The starting design is an 86-residue minibinder that lays its first helix along a largely helical surface of the transcription antitermination protein NusB from Salmonella gallinarum. All structures and binding outcomes described here are computer predictions, not measurements.

Target sequence: MKPAARRRARECAVQALYSWQLSQNDIADVEYQFLAEQDVKDVDVLYFRELLSGVATNSAYLDGLMKPYLSRLLEELGQVEKAVLRIALFELSKRSDVPYKVAINEAIELAKTFGAEDSHKFVNGVLDKAAPVIRPNKK

Starting binder sequence: GLTREQRGIIYILRQAVKHDFKSLKKKKLKKTVDKLIKAAKEFIEIAKKEASIKELKKALKKLKKNAVKDSKGLVEMAEKVLSVMQ

In silico complex, binder last:
Amino acid sequence: MKPAARRRARECAVQALYSWQLSQNDIADVEYQFLAEQDVKDVDVLYFRELLSGVATNSAYLDGLMKPYLSRLLEELGQVEKAVLRIALFELSKRSDVPYKVAINEAIELAKTFGAEDSHKFVNGVLDKAAPVIRPNKK
Amino acid sequence: GLTREQRGIIYILRQAVKHDFKSLKKKKLKKTVDKLIKAAKEFIEIAKKEASIKELKKALKKLKKNAVKDSKGLVEMAEKVLSVMQ
Repeated sequence: MKPAARRRARECAVQALYSWQLSQNDIADVEYQFLAEQDVKDVDVLYFRELLSGVATNSAYLDGLMKPYLSRLLEELGQVEKAVLRIALFELSKRSDVPYKVAINEAIELAKTFGAEDSHKFVNGVLDKAAPVIRPNKK
Repeated sequence: GLTREQRGIIYILRQAVKHDFKSLKKKKLKKTVDKLIKAAKEFIEIAKKEASIKELKKALKKLKKNAVKDSKGLVEMAEKVLSVMQ
């Protein structure tokens, strides 16, 4: 799998998870609609599906991993920030094939791409505290 | 054509327009929210057609004039679209 195709899968996952978080539709329906509407030519579609399914089935667990380090209520997070953190924490906690630094750096880049001006600083601050707890060896 | 980044941010704006205000419409702010949604859809169409930055800024100004307190996230996302189109 090419790193660029996985990066694009994460970008797609932010978009689809944004929709899922707002609509509360079944994640499978959100996935289907996204793939029907969007050009995924250079996307690792298998990894995209794994991110959506993994976040959706583990959302309470992933929210629990970030909650101690939030400066505001979980309900007050921007939807982009929430999606980005959920992806990163899923990768850190459930995808040992994704290196520690990659999960964190990709989250920061997603926040820069899709988030507000300061979203990446917020995301980085949360992950600086949460990631070492999840992966003490930082690998 | 639009870049992958531009399409992704516009997609998120579309989802915000589609879903974010369902609850607010039920709270008797319907006409105000309908004007906001109309302005947001116009902004989205202008961005998708790759119209001039001047037209996009004009559409953003109209969207901001129709903004309500609960539309801060929508306005921020529209500002993000303008930023990546420049």

In the middle of binder helix 1, I9, Y11 and I12 cover a patch formed by target Q15, Y18, F34, Q38 and F114. Further along, binder Q15, A16, H19 and D20 meet target Y18, S19, L22 and S23. Binder R4 and R14 form salt bridges with target D42 and E37, respectively, and K80 reaches from helix 4 to the target backbone. Every mutation below is in the binder.

In round 1, with E5D, the binder is predicted to hold the target about as firmly as before. The shorter aspartate still rests against target T113 and now lies near the like-charged target E11, apparently at little cost. The starting design remains the running best.

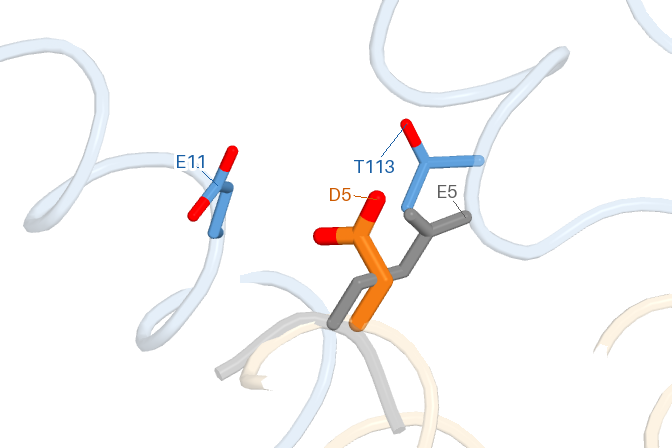
E5D beside target E11 and T113, with the old side chain in gray, the new one in orange and target residues in blue. Each close-up shows one of several predicted models, with close polar atoms joined by dashes; the text counts only contacts that most of the models share.

In round 2, E76W leaves expected binding on par with the running best. On helix 4, the glutamate only grazes target A116, whereas the tryptophan lies against both G115 and A116. Binder D20 meanwhile loses contact with target L22. The added bulk brings no net benefit and is not kept.

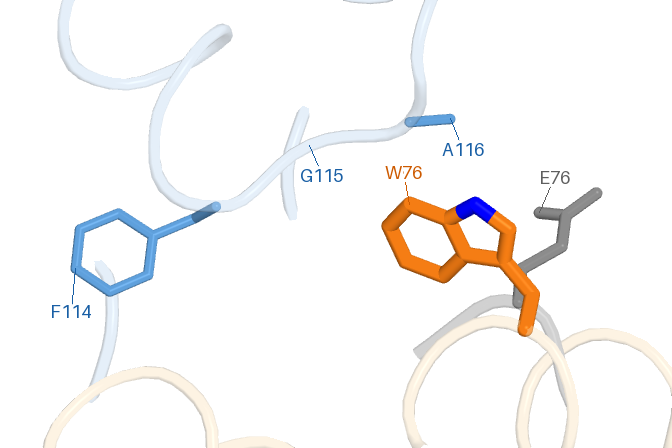
E76W with target F114, G115 and A116.

With I12M in round 3, predicted binding improves greatly. Both side chains contact target Q15, Y18 and F114, but binder M77 now also meets Y18, while binder D20 leaves target L22. Flexible, unbranched methionine may fit this aromatic surface better than isoleucine, which branches next to the backbone. I12M is carried forward.

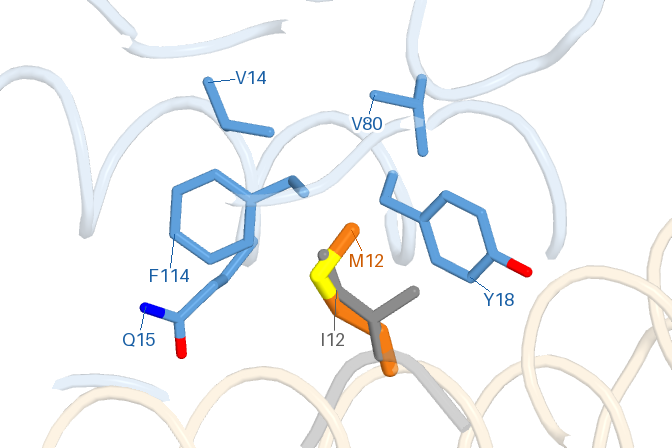
I12M among target V14, Q15, Y18, V80 and F114.

In the F21D variant of round 4, modelled recognition of the target is improved over the running best. Neither residue makes a lasting target contact, and binder H19 loses its contact with target S23, so the interface does not explain the gain. F21D is kept.

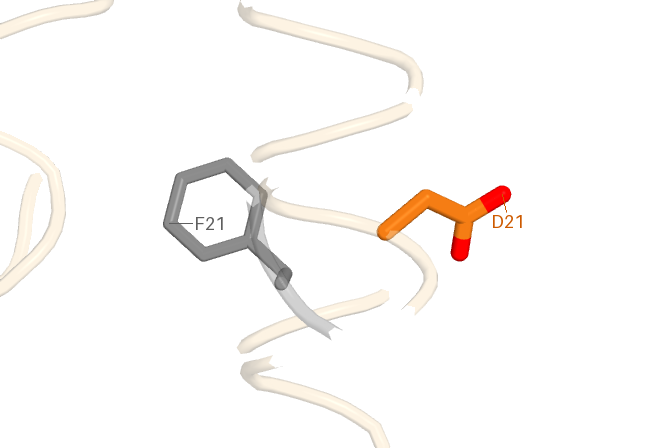
F21D, with the old binder laid onto the new pose and no target residue close enough to draw.

Round 5 tests A16E, which is predicted to bind more loosely than the running best. Alanine sits against target Y18; glutamate adds a hydrogen bond to it and reaches target L22, while binder Y11 loses target Q38. Fitting a larger, charged group against these largely nonpolar side chains may cost more than the bond returns. Alanine stays.

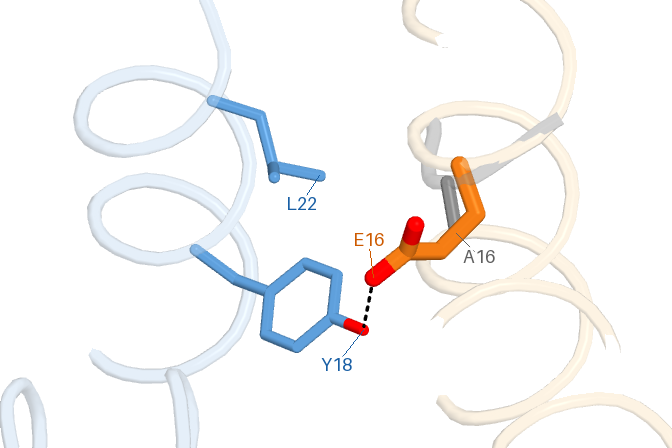
A16E with target Y18 and L22.

With K80H in round 6, the binder is expected to hold the target far less firmly. Lysine hydrogen-bonds to the backbone of target K112, T113 and G115 and lies along F114 and G115. Histidine still touches F114 but bonds only to the T113 and F114 backbone. Lysine's reach and positive charge probably suit the carbonyls exposed where this target helix ends, and K80 is retained.

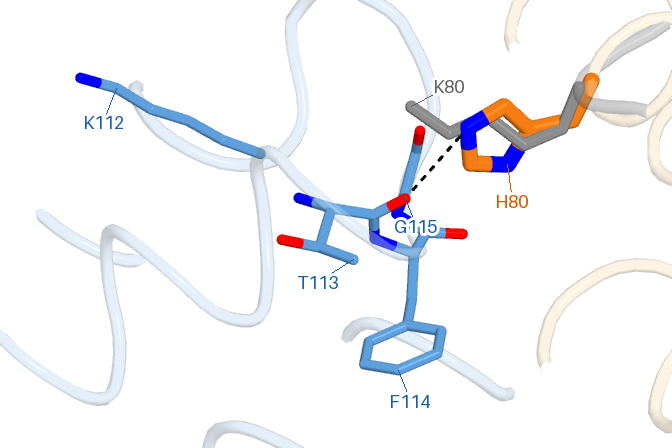
K80H with target K112, T113, F114 and G115.

Round 7 pairs M12V with Q15I, making the binder far inferior to the running best in computed binding. Valine keeps methionine's target partners with a shorter, branched side chain, and isoleucine cannot make the hydrogen bond from binder Q15 to target S19. Binder M77 also loses target Y18, and binder R14 its salt bridge to target E37. The cost cannot be divided between the mutations, and both are dropped.

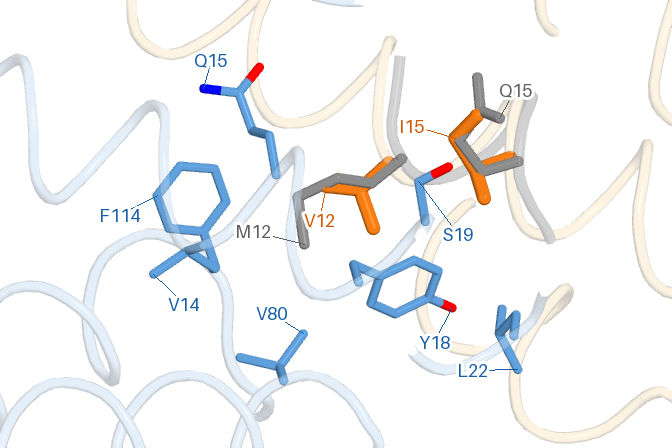
M12V and Q15I with target residues including Q15, Y18, S19 and F114.

As for G8N in round 8, predicted binding is essentially unaffected. Glycine only brushes target Q15, while asparagine hydrogen-bonds to it and also meets target F114. These gains may be offset elsewhere, since binder E5 leaves target T113 and the salt bridge from binder R14 to target E37 breaks. Glycine stays.

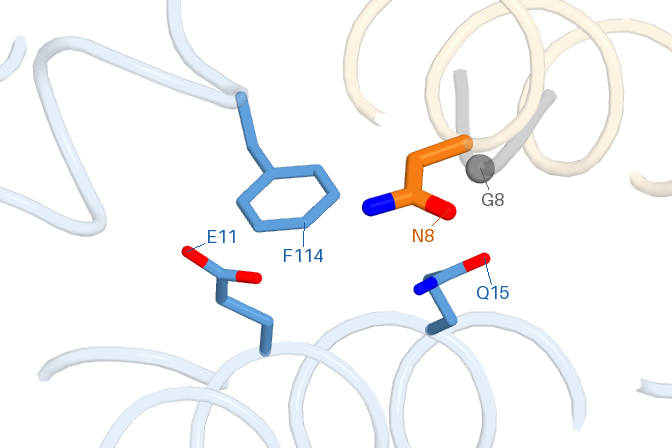
G8N with target E11, Q15 and F114.

In the round 9 variant, Y11L with M12Q, modelled recognition is far poorer than in the running best. Beforehand, the tyrosine spans target Q15, S19, F34 and Q38, and the methionine contacts target Q15, Y18 and F114. The variant cannot be placed reliably, so its contacts are unknown. Losing a broad ring while making its neighbour polar plausibly undermines the central patch. Neither mutation is kept.

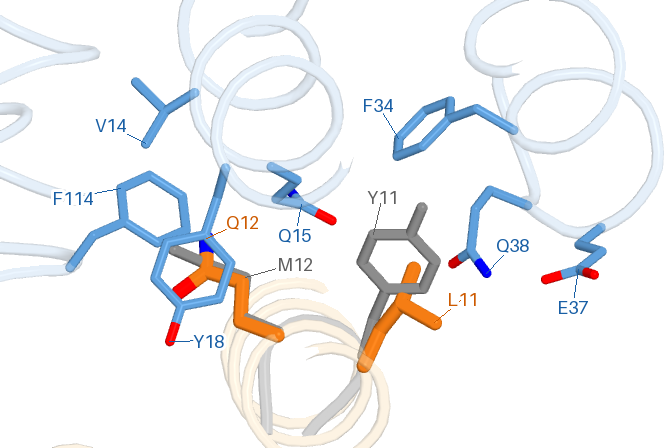
Y11L and M12Q laid onto the earlier design's pose, with target residues including Q15, Y18, F34, Q38 and F114.

Round 10 tests E5T with I46L, a pair predicted to bind more tightly than the running best. Threonine makes only glancing contact with target T113, where glutamate sat closely, and position 46 on helix 2 has no lasting target contact in either form. The contacts do not account for the gain, and neither mutation can be credited alone. Both are carried forward.

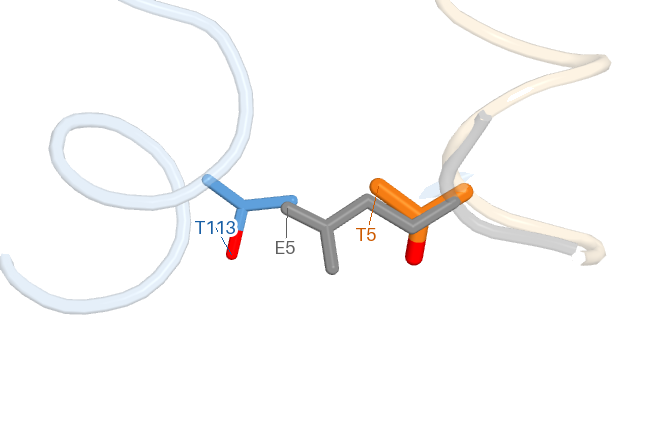
E5T beside target T113.

With R4L in round 11, the binder is predicted to hold the target less firmly. In the running best, the arginine hydrogen-bonds to the backbone of target K41, despite lying near the positive target R8. Leucine makes no persistent contact, which suggests that a long polar side chain is worth the possible repulsion. R4 is retained.

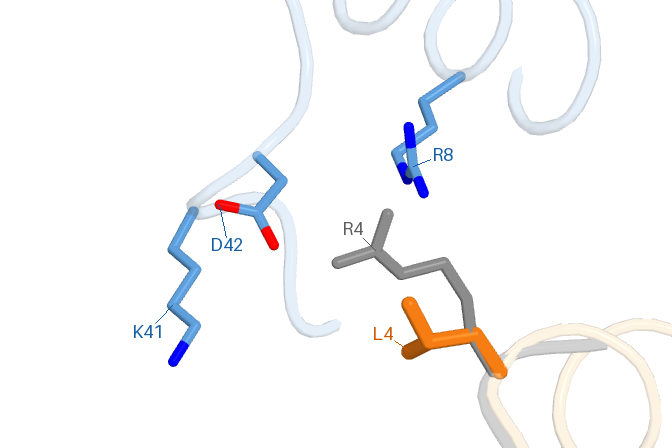
R4L with target R8, K41 and D42.

In round 12, M12L makes the binder inferior to the running best in expected binding. Leucine still meets target Q15, Y18 and F114, and binder T5 settles against target T113. However, binder R4 loses its bond to target K41, and binder A16 and K80 no longer lie against target Y18 and G115, respectively. A branched side chain may seat the helix differently, even at similar size and hydrophobicity. Methionine stays.

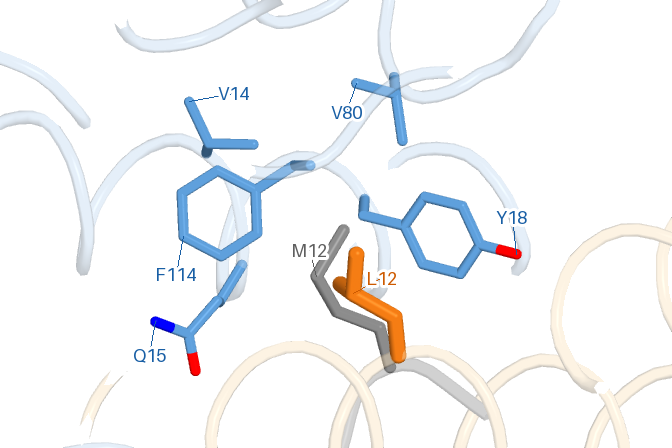
M12L among target V14, Q15, Y18, V80 and F114.

As for I9L in round 13, computed binding is about the same. Either side chain provides a nonpolar surface for the ring of target F114. Backbone hydrogen bonds from binder R4 to target K41 and from binder K80 to target T113 disappear without an evident penalty. The running best keeps isoleucine.

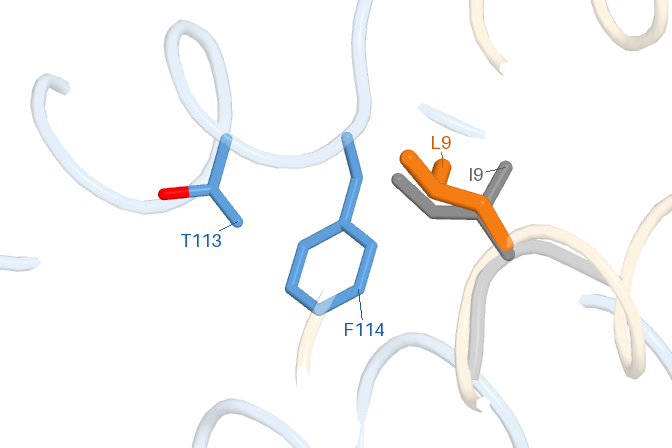
I9L with target T113 and F114.

In the R7K variant of round 14, predicted recognition roughly equals that of the running best. Arginine only skims target D39, and lysine keeps the positive charge without a lasting contact, so there seems to be little to lose. The mutation is not adopted.

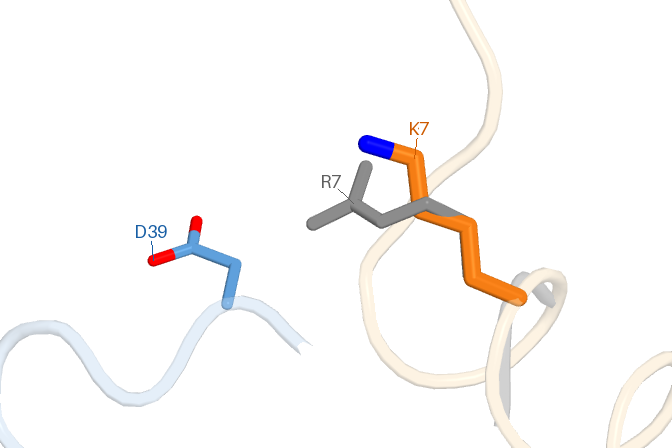
R7K near target D39.

Round 15 tests M12I, which is expected to bind far more loosely than the running best. Restoring the starting residue preserves contact with target Q15, Y18 and F114, but binder M77 parts from Y18 and binder R4 loses its bond to target K41. This mirrors round 3 and again points to side-chain shape, since the immediate partners are unchanged. M12 is retained.

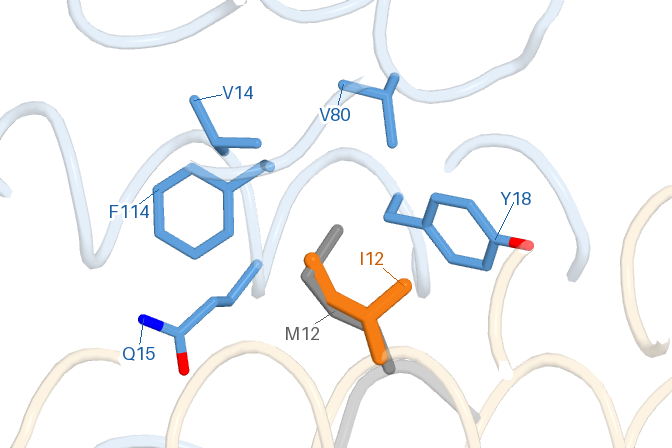
M12I among target V14, Q15, Y18, V80 and F114.

With R7S and Y11A in round 16, the modelled binder holds the target less firmly. Serine gives up a marginal contact with target D39, and alanine loses the tyrosine's whole footprint on target Q15, S19, F34 and Q38. Binder Q15 also leaves target Y18, while binder R4 trades its bond to target K41 for a salt bridge with D42. The missing ring is a plausible cause, though it is not tested alone. Both mutations are dropped.

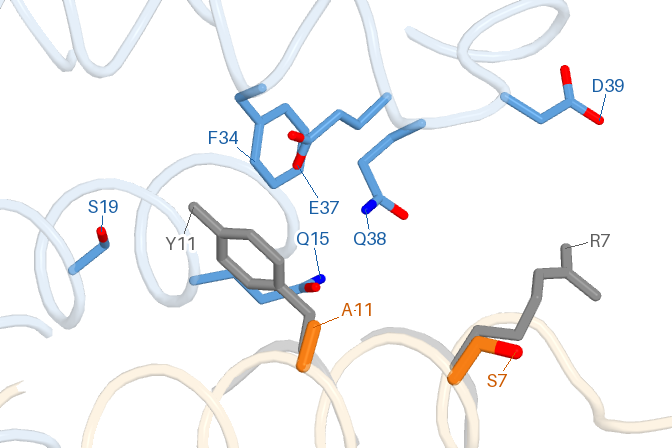
R7S and Y11A with target Q15, S19, F34, E37, Q38 and D39.

Round 17 combines I9V with M12S, leaving predicted binding far inferior to that of the running best. Valine still touches target F114, but serine reaches only target Y18, giving up Q15 and F114. Binder T5 gains contact with target T113, and binder R4 loses its bond to target K41. Shrinking both side chains probably leaves the aromatic patch poorly covered, and neither change is kept.

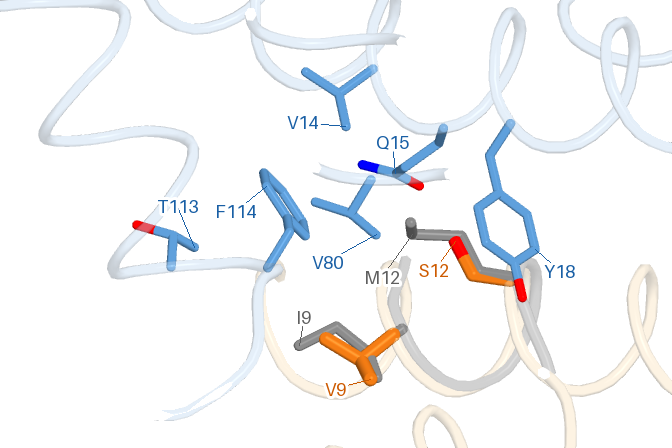
I9V and M12S with target residues including Q15, Y18, T113 and F114.

With K28Y in round 18, predicted binding improves. This loop position has no lasting target contact as lysine or tyrosine, and binder Q15 loses its hydrogen bond to target S19, so the contacts leave the gain unexplained. K28Y is kept.

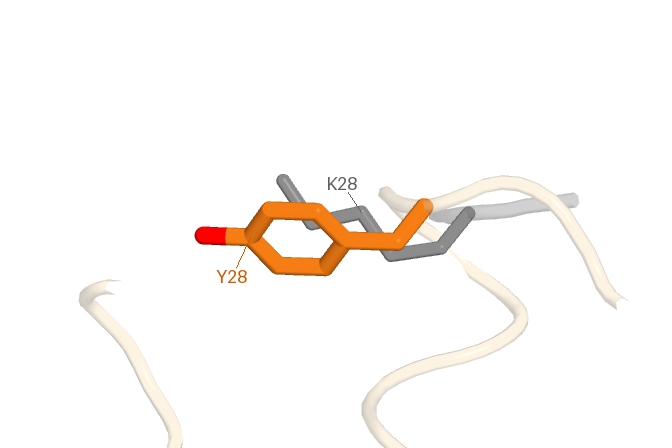
K28Y, with no target residue close enough to draw.

The round 18 design is the best overall, carrying E5T, I12M, F21D, K28Y and I46L. Its interface is modelled with confidence, and it is predicted to bind far better than the starting design.

Final binder sequence: GLTRTQRGIIYMLRQAVKHDDKSLKKKYLKKTVDKLIKAAKEFIELAKKEASIKELKKALKKLKKNAVKDSKGLVEMAEKVLSVMQ

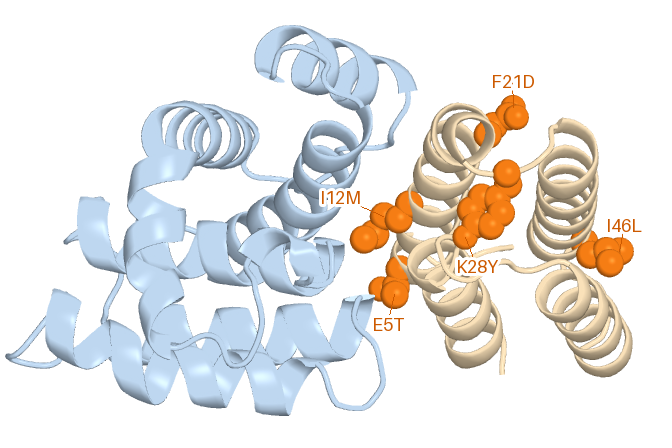
The final complex, with the target in pale blue, the binder in pale orange and side chains that differ from the start as orange spheres.

Against this surface of NusB, the predictions favor a helix that covers target Q15, Y18 and F114 with a long, unbranched, nonpolar side chain at binder position 12. Methionine outperforms leucine there and far outperforms isoleucine. The other strong preference is for lysine over histidine at binder position 80, where it bonds to the backbone of target K112, T113 and G115.

Around these anchors, the favored binder has isoleucine or leucine at position 9 against target F114, a small A16 together with Q15 and M77 against target Y18, and H19 against target L22. It keeps arginine at position 4 and the broad ring of Y11 across target F34 and Q38, although the evidence for binder Y11 and Q15 comes only from paired mutations. Binder D21, Y28 and the T5 and L46 pair are also favored, for reasons the contacts do not reveal. Extra contacts at binder positions 8 and 76 bring no predicted gain. The predictions argue against branching at position 12, glutamate at 16, histidine at 80 and leucine at 4, and against combinations that remove the ring at 11 or make position 12 small or polar.